The starting design is an 83-residue minibinder that rests its first helix and second strand against cytochrome b5 from Aquirufa. The target sequence may be just one domain of that protein.

Target: MKTYTRSQLALRNGQDKPEIWVAFQGLIYDMTESKLWKNGKHYEHWAGQDLTPELADAPHSEKVFEKFIPIGILAV

Starting design: GVLYTRDVRAPGADSKEDILNVVERHLPPGYIIARVQSKGDYIDVYVRRRDRGRRGRRRYRYRVEPDRRRDRRRLRITVYDDN

The two are predicted to dock like this:
Amino acid sequence: MKTYTRSQLALRNGQDKPEIWVAFQGLIYDMTESKLWKNGKHYEHWAGQDLTPELADAPHSEKVFEKFIPIGILAV
Amino acid sequence: GVLYTRDVRAPGADSKEDILNVVERHLPPGYIIARVQSKGDYIDVYVRRRDRGRRGRRRYRYRVEPDRRRDRRRLRITVYDDN
């Protein structure tokens, strides 16, 4: 599985590049086809980010990405 | 408000990814690029501490302006408080 930098992740926000990627707990998910992430935003969260801190305390955070296969690993 | 402005050398920084790699090298220890938003003439780069989300303090917006009137050897970075 490929490792991507935070710079590479940051550009996949649905606006700078057409891809919509989100990282959670070290894994990157391609949310491009998700209706919930239209235009690179879901509620108050922008795509192209590591949302681990924002989602760590949220109920059911593990279910947000359960339907998706990770496409890569986020570099440290 | 504006905290400071600096110019940094960026030889060969032609793509947005190249520009972001330059910005990353100039971040203080423990800080990361969190979010990016291009505005045509500049790129806003939101920077925060690695282990803190929107609740953390010491968040910054780096406005990155390539020198369009010359070659792409320098970036002007203006740092704003984003708290």

Every structure and binding outcome here is a computer prediction, with nothing measured in the lab.

On the binder's helix, Lys16 forms a salt bridge with target Asp16, Glu17 hydrogen-bonds to target Gln8, Leu20 lies against target Ser7 and Leu11, and Asn21 hydrogen-bonds to that same serine. The second strand runs past target Arg6, Ala10 and Trp46, while binder Arg54 reaches from a loop to target Glu44. Each mutant is built on the best design so far, called the parent, and compared with it.

What happens with R35W+Q37S, both on the second strand?

Result: Predicted affinity falls. Tryptophan meets target Trp46 and Gln49 as arginine did, while serine gives up a faint contact with target Asp16. Elsewhere, hydrogen bonds to target Asn13 and Asp50 disappear, along with packing against target Glu44. Neither replacement can be blamed individually.

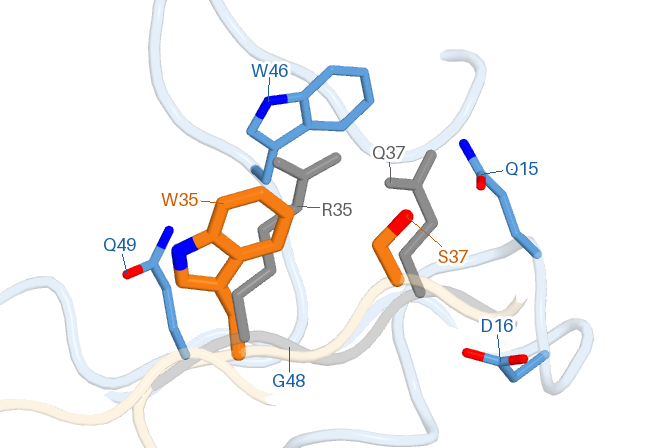
R35W+Q37S beside target Asp16, Trp46 and Gln49, with old side chains in gray, new ones in orange and target residues in blue. Each close-up shows one of several predicted models, with close polar atoms joined by dashes; the text goes by what most predictions agree on, which may be fewer bonds.

What does I32V, on the same strand, do?

Result: It is predicted to improve binding, and this mutant becomes the parent. Valine is one carbon smaller but still sits against target Arg6. Binder Arg54 loses its salt bridge to target Glu44 and gains contact with target Glu54, while binder Arg35 leaves target Gln49. The smaller side chain may let the binder settle differently.

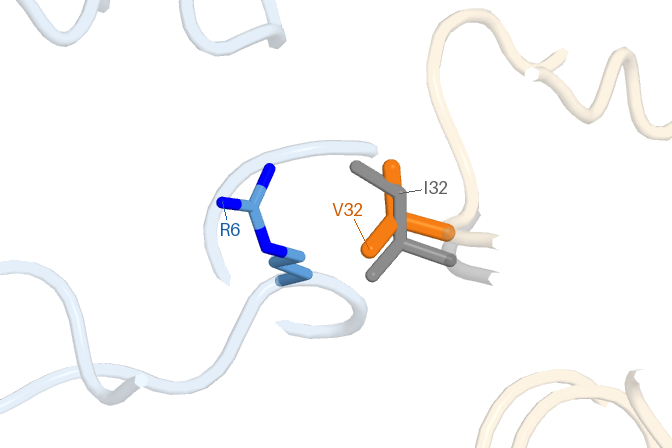
I32V next to target Arg6.

How does L20V+A34R, pairing a helix replacement with a strand replacement, fare?

Result: Predicted affinity falls sharply, and no reliable bound arrangement emerges. In the parent, Leu20 covers target Ser7 and Leu11, and Ala34 just grazes target Gly48 and Gln49. Shortening the first could leave a gap and enlarging the second could cause crowding, but this mutant cannot separate the two.

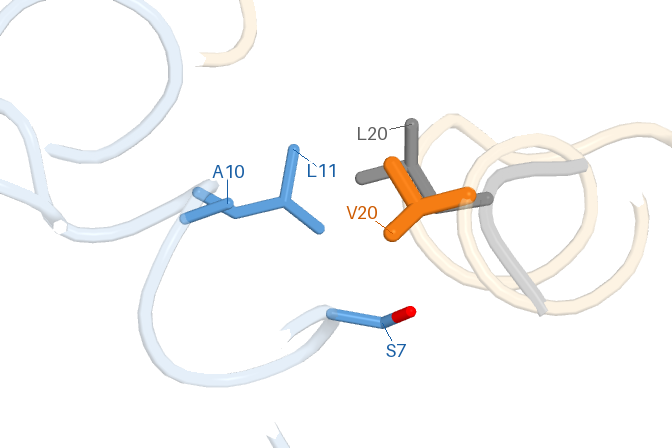
L20V overlaid on the parent's pose, near target Ser7, Ala10 and Leu11.

What about E17M, on the helix?

Result: This is expected to hurt badly. The parent's glutamate both rests on target Gln8 and hydrogen-bonds to it, whereas the mutant cannot be placed with confidence. Methionine has a similar reach but is a poor hydrogen-bond partner, which suggests that the polar tip matters.

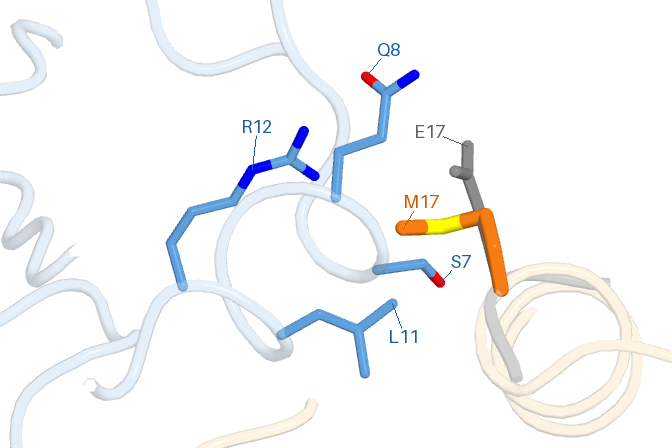
E17M superimposed on the parent's pose, with target Ser7, Gln8, Leu11 and Arg12.

How does the second strand respond to A34P?

Result: Predicted affinity drops steeply, leaving the binding mode uncertain. Alanine hardly reaches target Gly48 and Gln49, so the cause may lie in the backbone. Proline removes an amide hydrogen and restricts the chain's angles, both of which tend to disturb a strand.

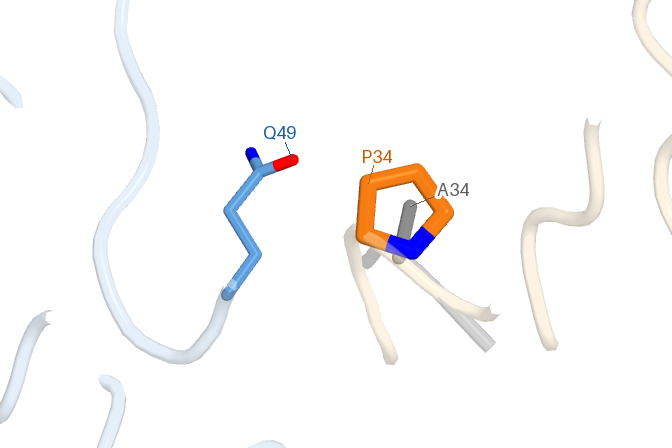
A34P laid onto the parent's pose beside target Gln49.

And V36W, further along that strand?

Result: It is predicted to impair binding severely. Valine fits against target Ala10 while its backbone hydrogen-bonds to target Asn13. With tryptophan there is no convincing docked structure, plausibly because the large ring cannot fit where the strand approaches the target so closely.

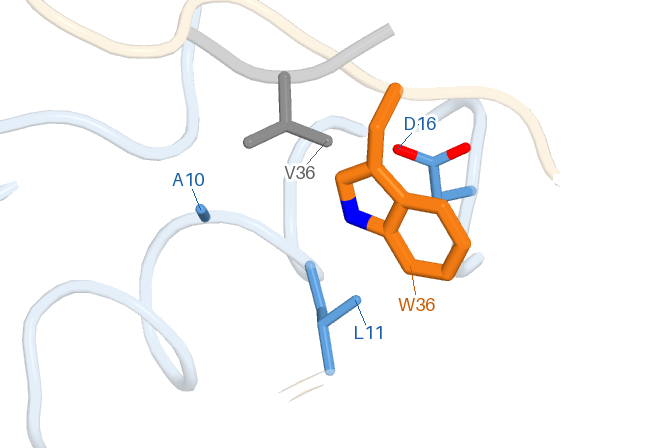
V36W with target Ala10, Leu11 and Asp16.

What is the effect of I19V, on the helix?

Result: Predicted affinity rises, and Val19 joins Val32 in the parent. Neither isoleucine nor valine makes lasting contact with the target here, and the backbone hydrogen bond from binder Val36 to target Asn13 is lost. The contacts do not explain the gain, though a change in the binder's internal packing is possible.

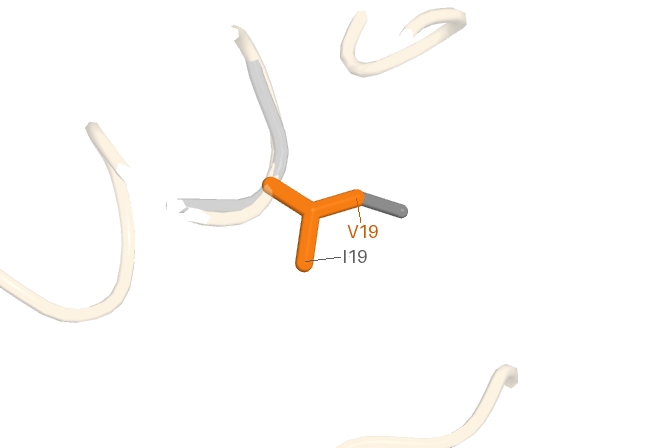
I19V, with no target residue close enough to show.

What comes of N21D+Y42H, on the helix and in a loop?

Result: The pair is expected to hurt binding greatly. Where asparagine hydrogen-bonds to target Ser7, aspartate only brushes it, and position 42 has no steady target partner before or after. Contacts with target Gln49 and Asn13 return, but packing on target Gln8, Glu44 and Glu54 is lost.

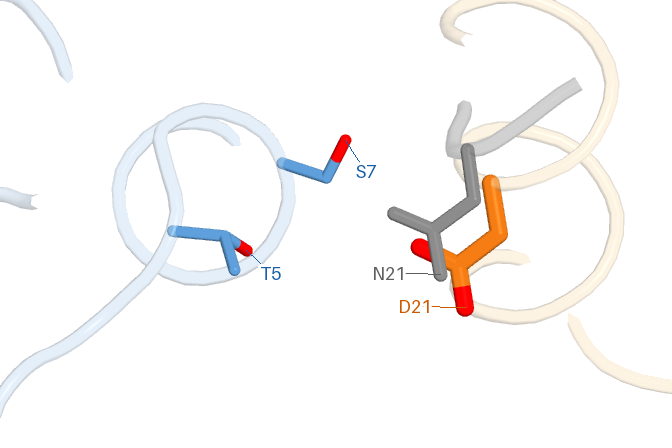
The N21D replacement of N21D+Y42H, near target Thr5 and Ser7.

What does N21D do alone?

Result: Predicted affinity again falls a long way, so the drop does not require Y42H. This time aspartate keeps the hydrogen bond to target Ser7, and binder Val36 regains its backbone bond to target Asn13. The added negative charge may carry a cost in this parent, but the contacts reveal no clear cause.

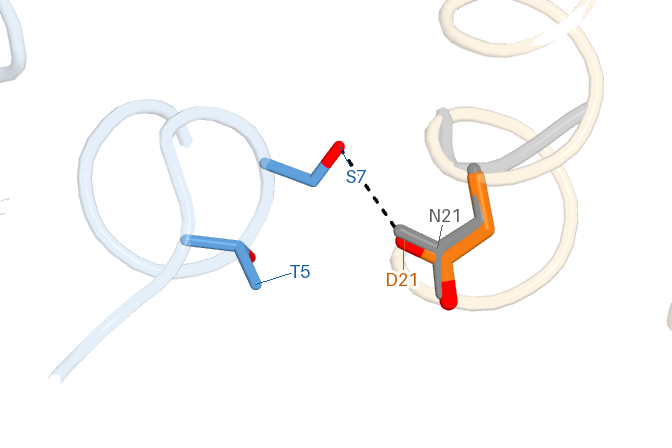
N21D alone, beside target Thr5 and Ser7.

How does K16Y, on the helix, compare with the parent?

Result: A large loss of affinity is predicted, with no dependable placement on the target. Lysine lays its hydrocarbon stem on target Leu11 and pairs its positive tip with target Asp16. Tyrosine offers a packing surface but cannot form that salt bridge, a likely reason for the loss.

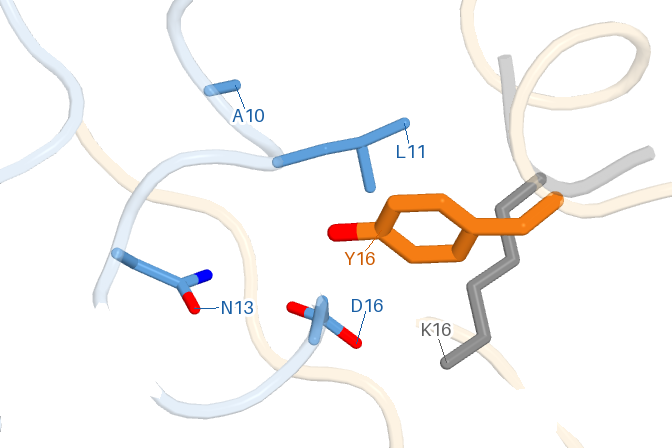
K16Y overlaid on the parent's pose, among target Ala10, Leu11, Asn13 and Asp16.

What about R6V, on the binder's first strand?

Result: This replacement is predicted to impair binding. Neither side chain holds a contact with the target, so the interface offers no explanation. Removing a positive charge might affect the binder's own fold or its overall electrostatics.

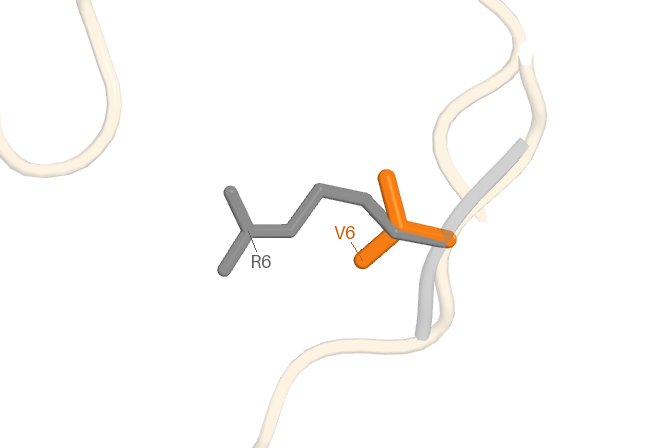
Binder replacement R6V, with no target residue near enough to draw.

What follows from D67K, a charge reversal in a binder loop?

Result: Predicted affinity is essentially unchanged, and the parent stays as it is. Neither aspartate nor lysine engages the target steadily, which fits the apparent indifference to charge here.

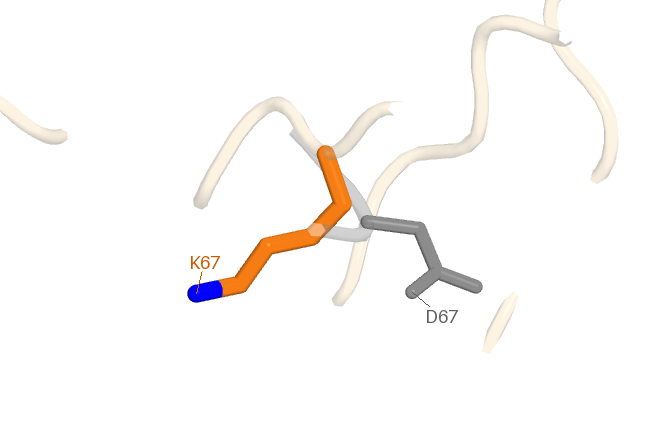
D67K, with no target residue in drawing range.

How does N21D+L27F, combining the helix replacement with one in a loop, turn out?

Result: The combination is expected to help, and it becomes the parent. Asp21 keeps the hydrogen bond to target Ser7, while Phe27, like the leucine before it, has no stable target contact. Binder Ile33 takes over from Val36 against target Ala10, and binder Ala34 gains a backbone hydrogen bond to target Gln49.

Since N21D alone is predicted to hurt the same parent, L27F makes the difference when Asp21 is present, perhaps by repacking the binder and shifting its strand. L27F is not tested alone, so whether Asp21 contributes remains open.

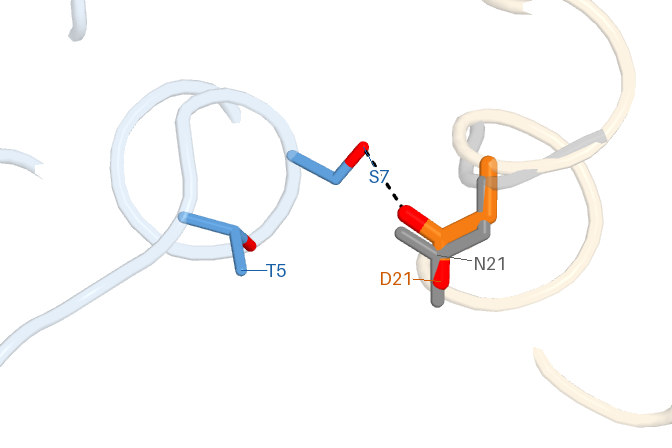
The N21D replacement of N21D+L27F, near target Thr5 and Ser7.

What does L20V do by itself on this parent's helix?

Result: Predicted affinity falls heavily. Valine still touches target Ser7 but loses leucine's contact with target Leu11. Binder Glu17 trades its hydrogen bond to target Gln8 for contacts with target Leu11 and Arg12. Binder Glu24 gives up a hydrogen bond to target Ser7 and leans on target Arg6, and binder Lys16 loses its salt bridge. Leucine's reach seems to keep the helix seated.

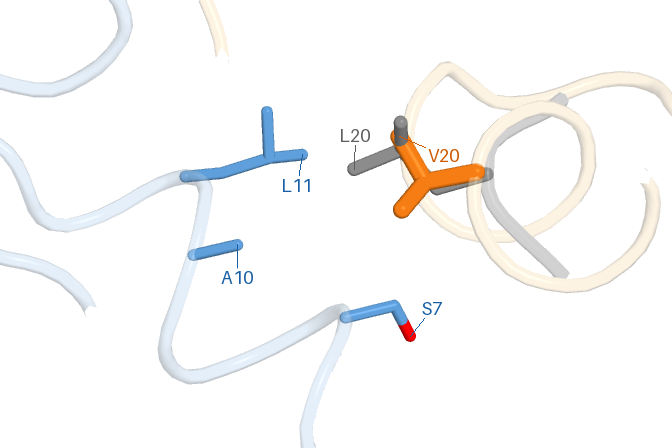
L20V facing target Ser7, Ala10 and Leu11.

What happens with the loop replacements R50Q+G53S?

Result: Together they are predicted to impair binding. Glutamine removes a positive charge close to target Arg6 and only skims that residue and target Pro53. Serine loses glycine's light touch on target Pro53 and Glu54. Binder Arg48 gains a salt bridge to target Glu54 and binder Arg52 meets target Pro53, but binder Arg54 lets go of target Glu44 and Glu54. That loss may outweigh any relief from repulsion, though it cannot be assigned to either replacement.

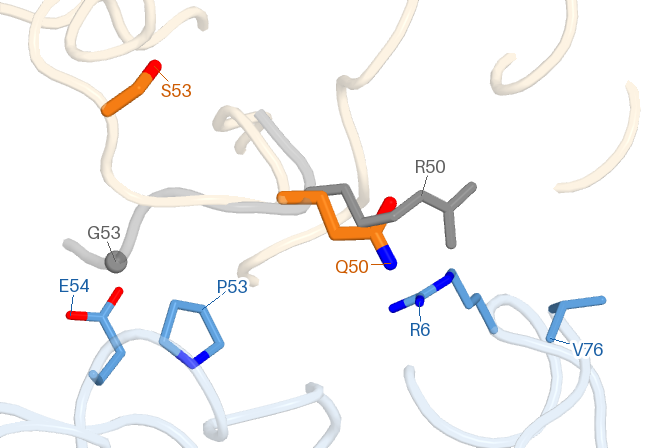
R50Q+G53S with target Arg6, Pro53, Glu54 and Val76.

And R52W, in the same loop?

Result: It is expected to hurt binding substantially. Tryptophan packs against target Pro53, which arginine scarcely reaches, and the second strand picks up contacts with target Ser7, Ala10 and Gln49. However, binder Ile33 leaves target Ala10, binder Ala34 loses its backbone bond to target Gln49, and binder Arg54 leaves target Glu44. The new packing may come at the price of a better fit elsewhere.

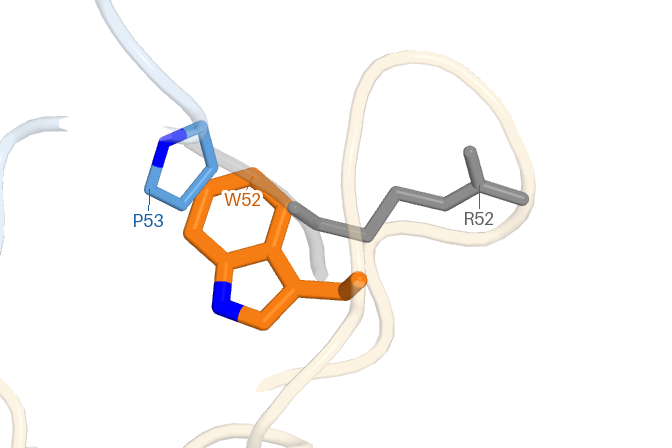
R52W beside target Pro53.

The best design overall carries I19V+N21D+L27F+I32V. Its predicted binding is far better than the starting design's, and its interface is modelled with confidence.

Final design: GVLYTRDVRAPGADSKEDVLDVVERHFPPGYVIARVQSKGDYIDVYVRRRDRGRRGRRRYRYRVEPDRRRDRRRLRITVYDDN

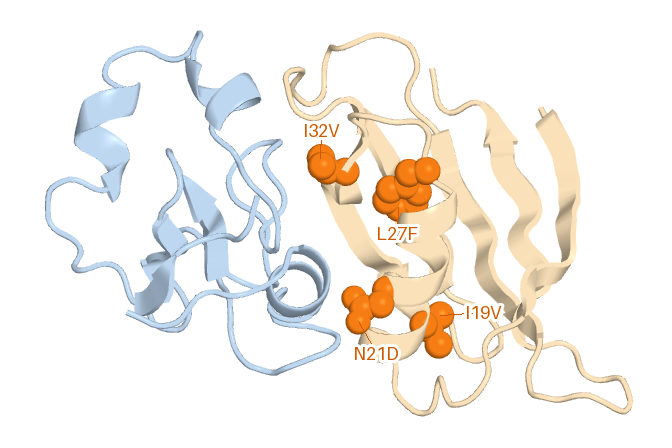
The final complex, with the target in pale blue, the binder in pale orange and side chains that differ from the start as orange spheres.

Against this target, the predictions favor a helix that combines hydrophobic reach with well-placed polar groups. It carries a positive Lys16 for target Asp16, a hydrogen-bonding Glu17 for target Gln8, and a Leu20 long enough to span target Ser7 and Leu11. Binder Asp21 and Glu24 hydrogen-bond to target Ser7, although the aspartate is favored only alongside Phe27.

On the second strand, they favor a compact Val32 against target Arg6, and keeping Ala34, whose backbone bonds to target Gln49. Binder Ile33 and Arg35 cover target Ala10 and Trp46. Further along, binder Arg48 hydrogen-bonds to target Gln49 and Asp50, and binder Arg54 lies against target Glu44 and Glu54. Binder positions 19 and 27 also matter despite making no steady target contact.

The predictions argue against shortening binder Leu20, swapping the charged tips at 16 or 17 for the neutral groups tried, putting proline at 34, or placing tryptophan at 36 or 52. A new contact at one position has to be weighed against what shifts across the rest of the interface.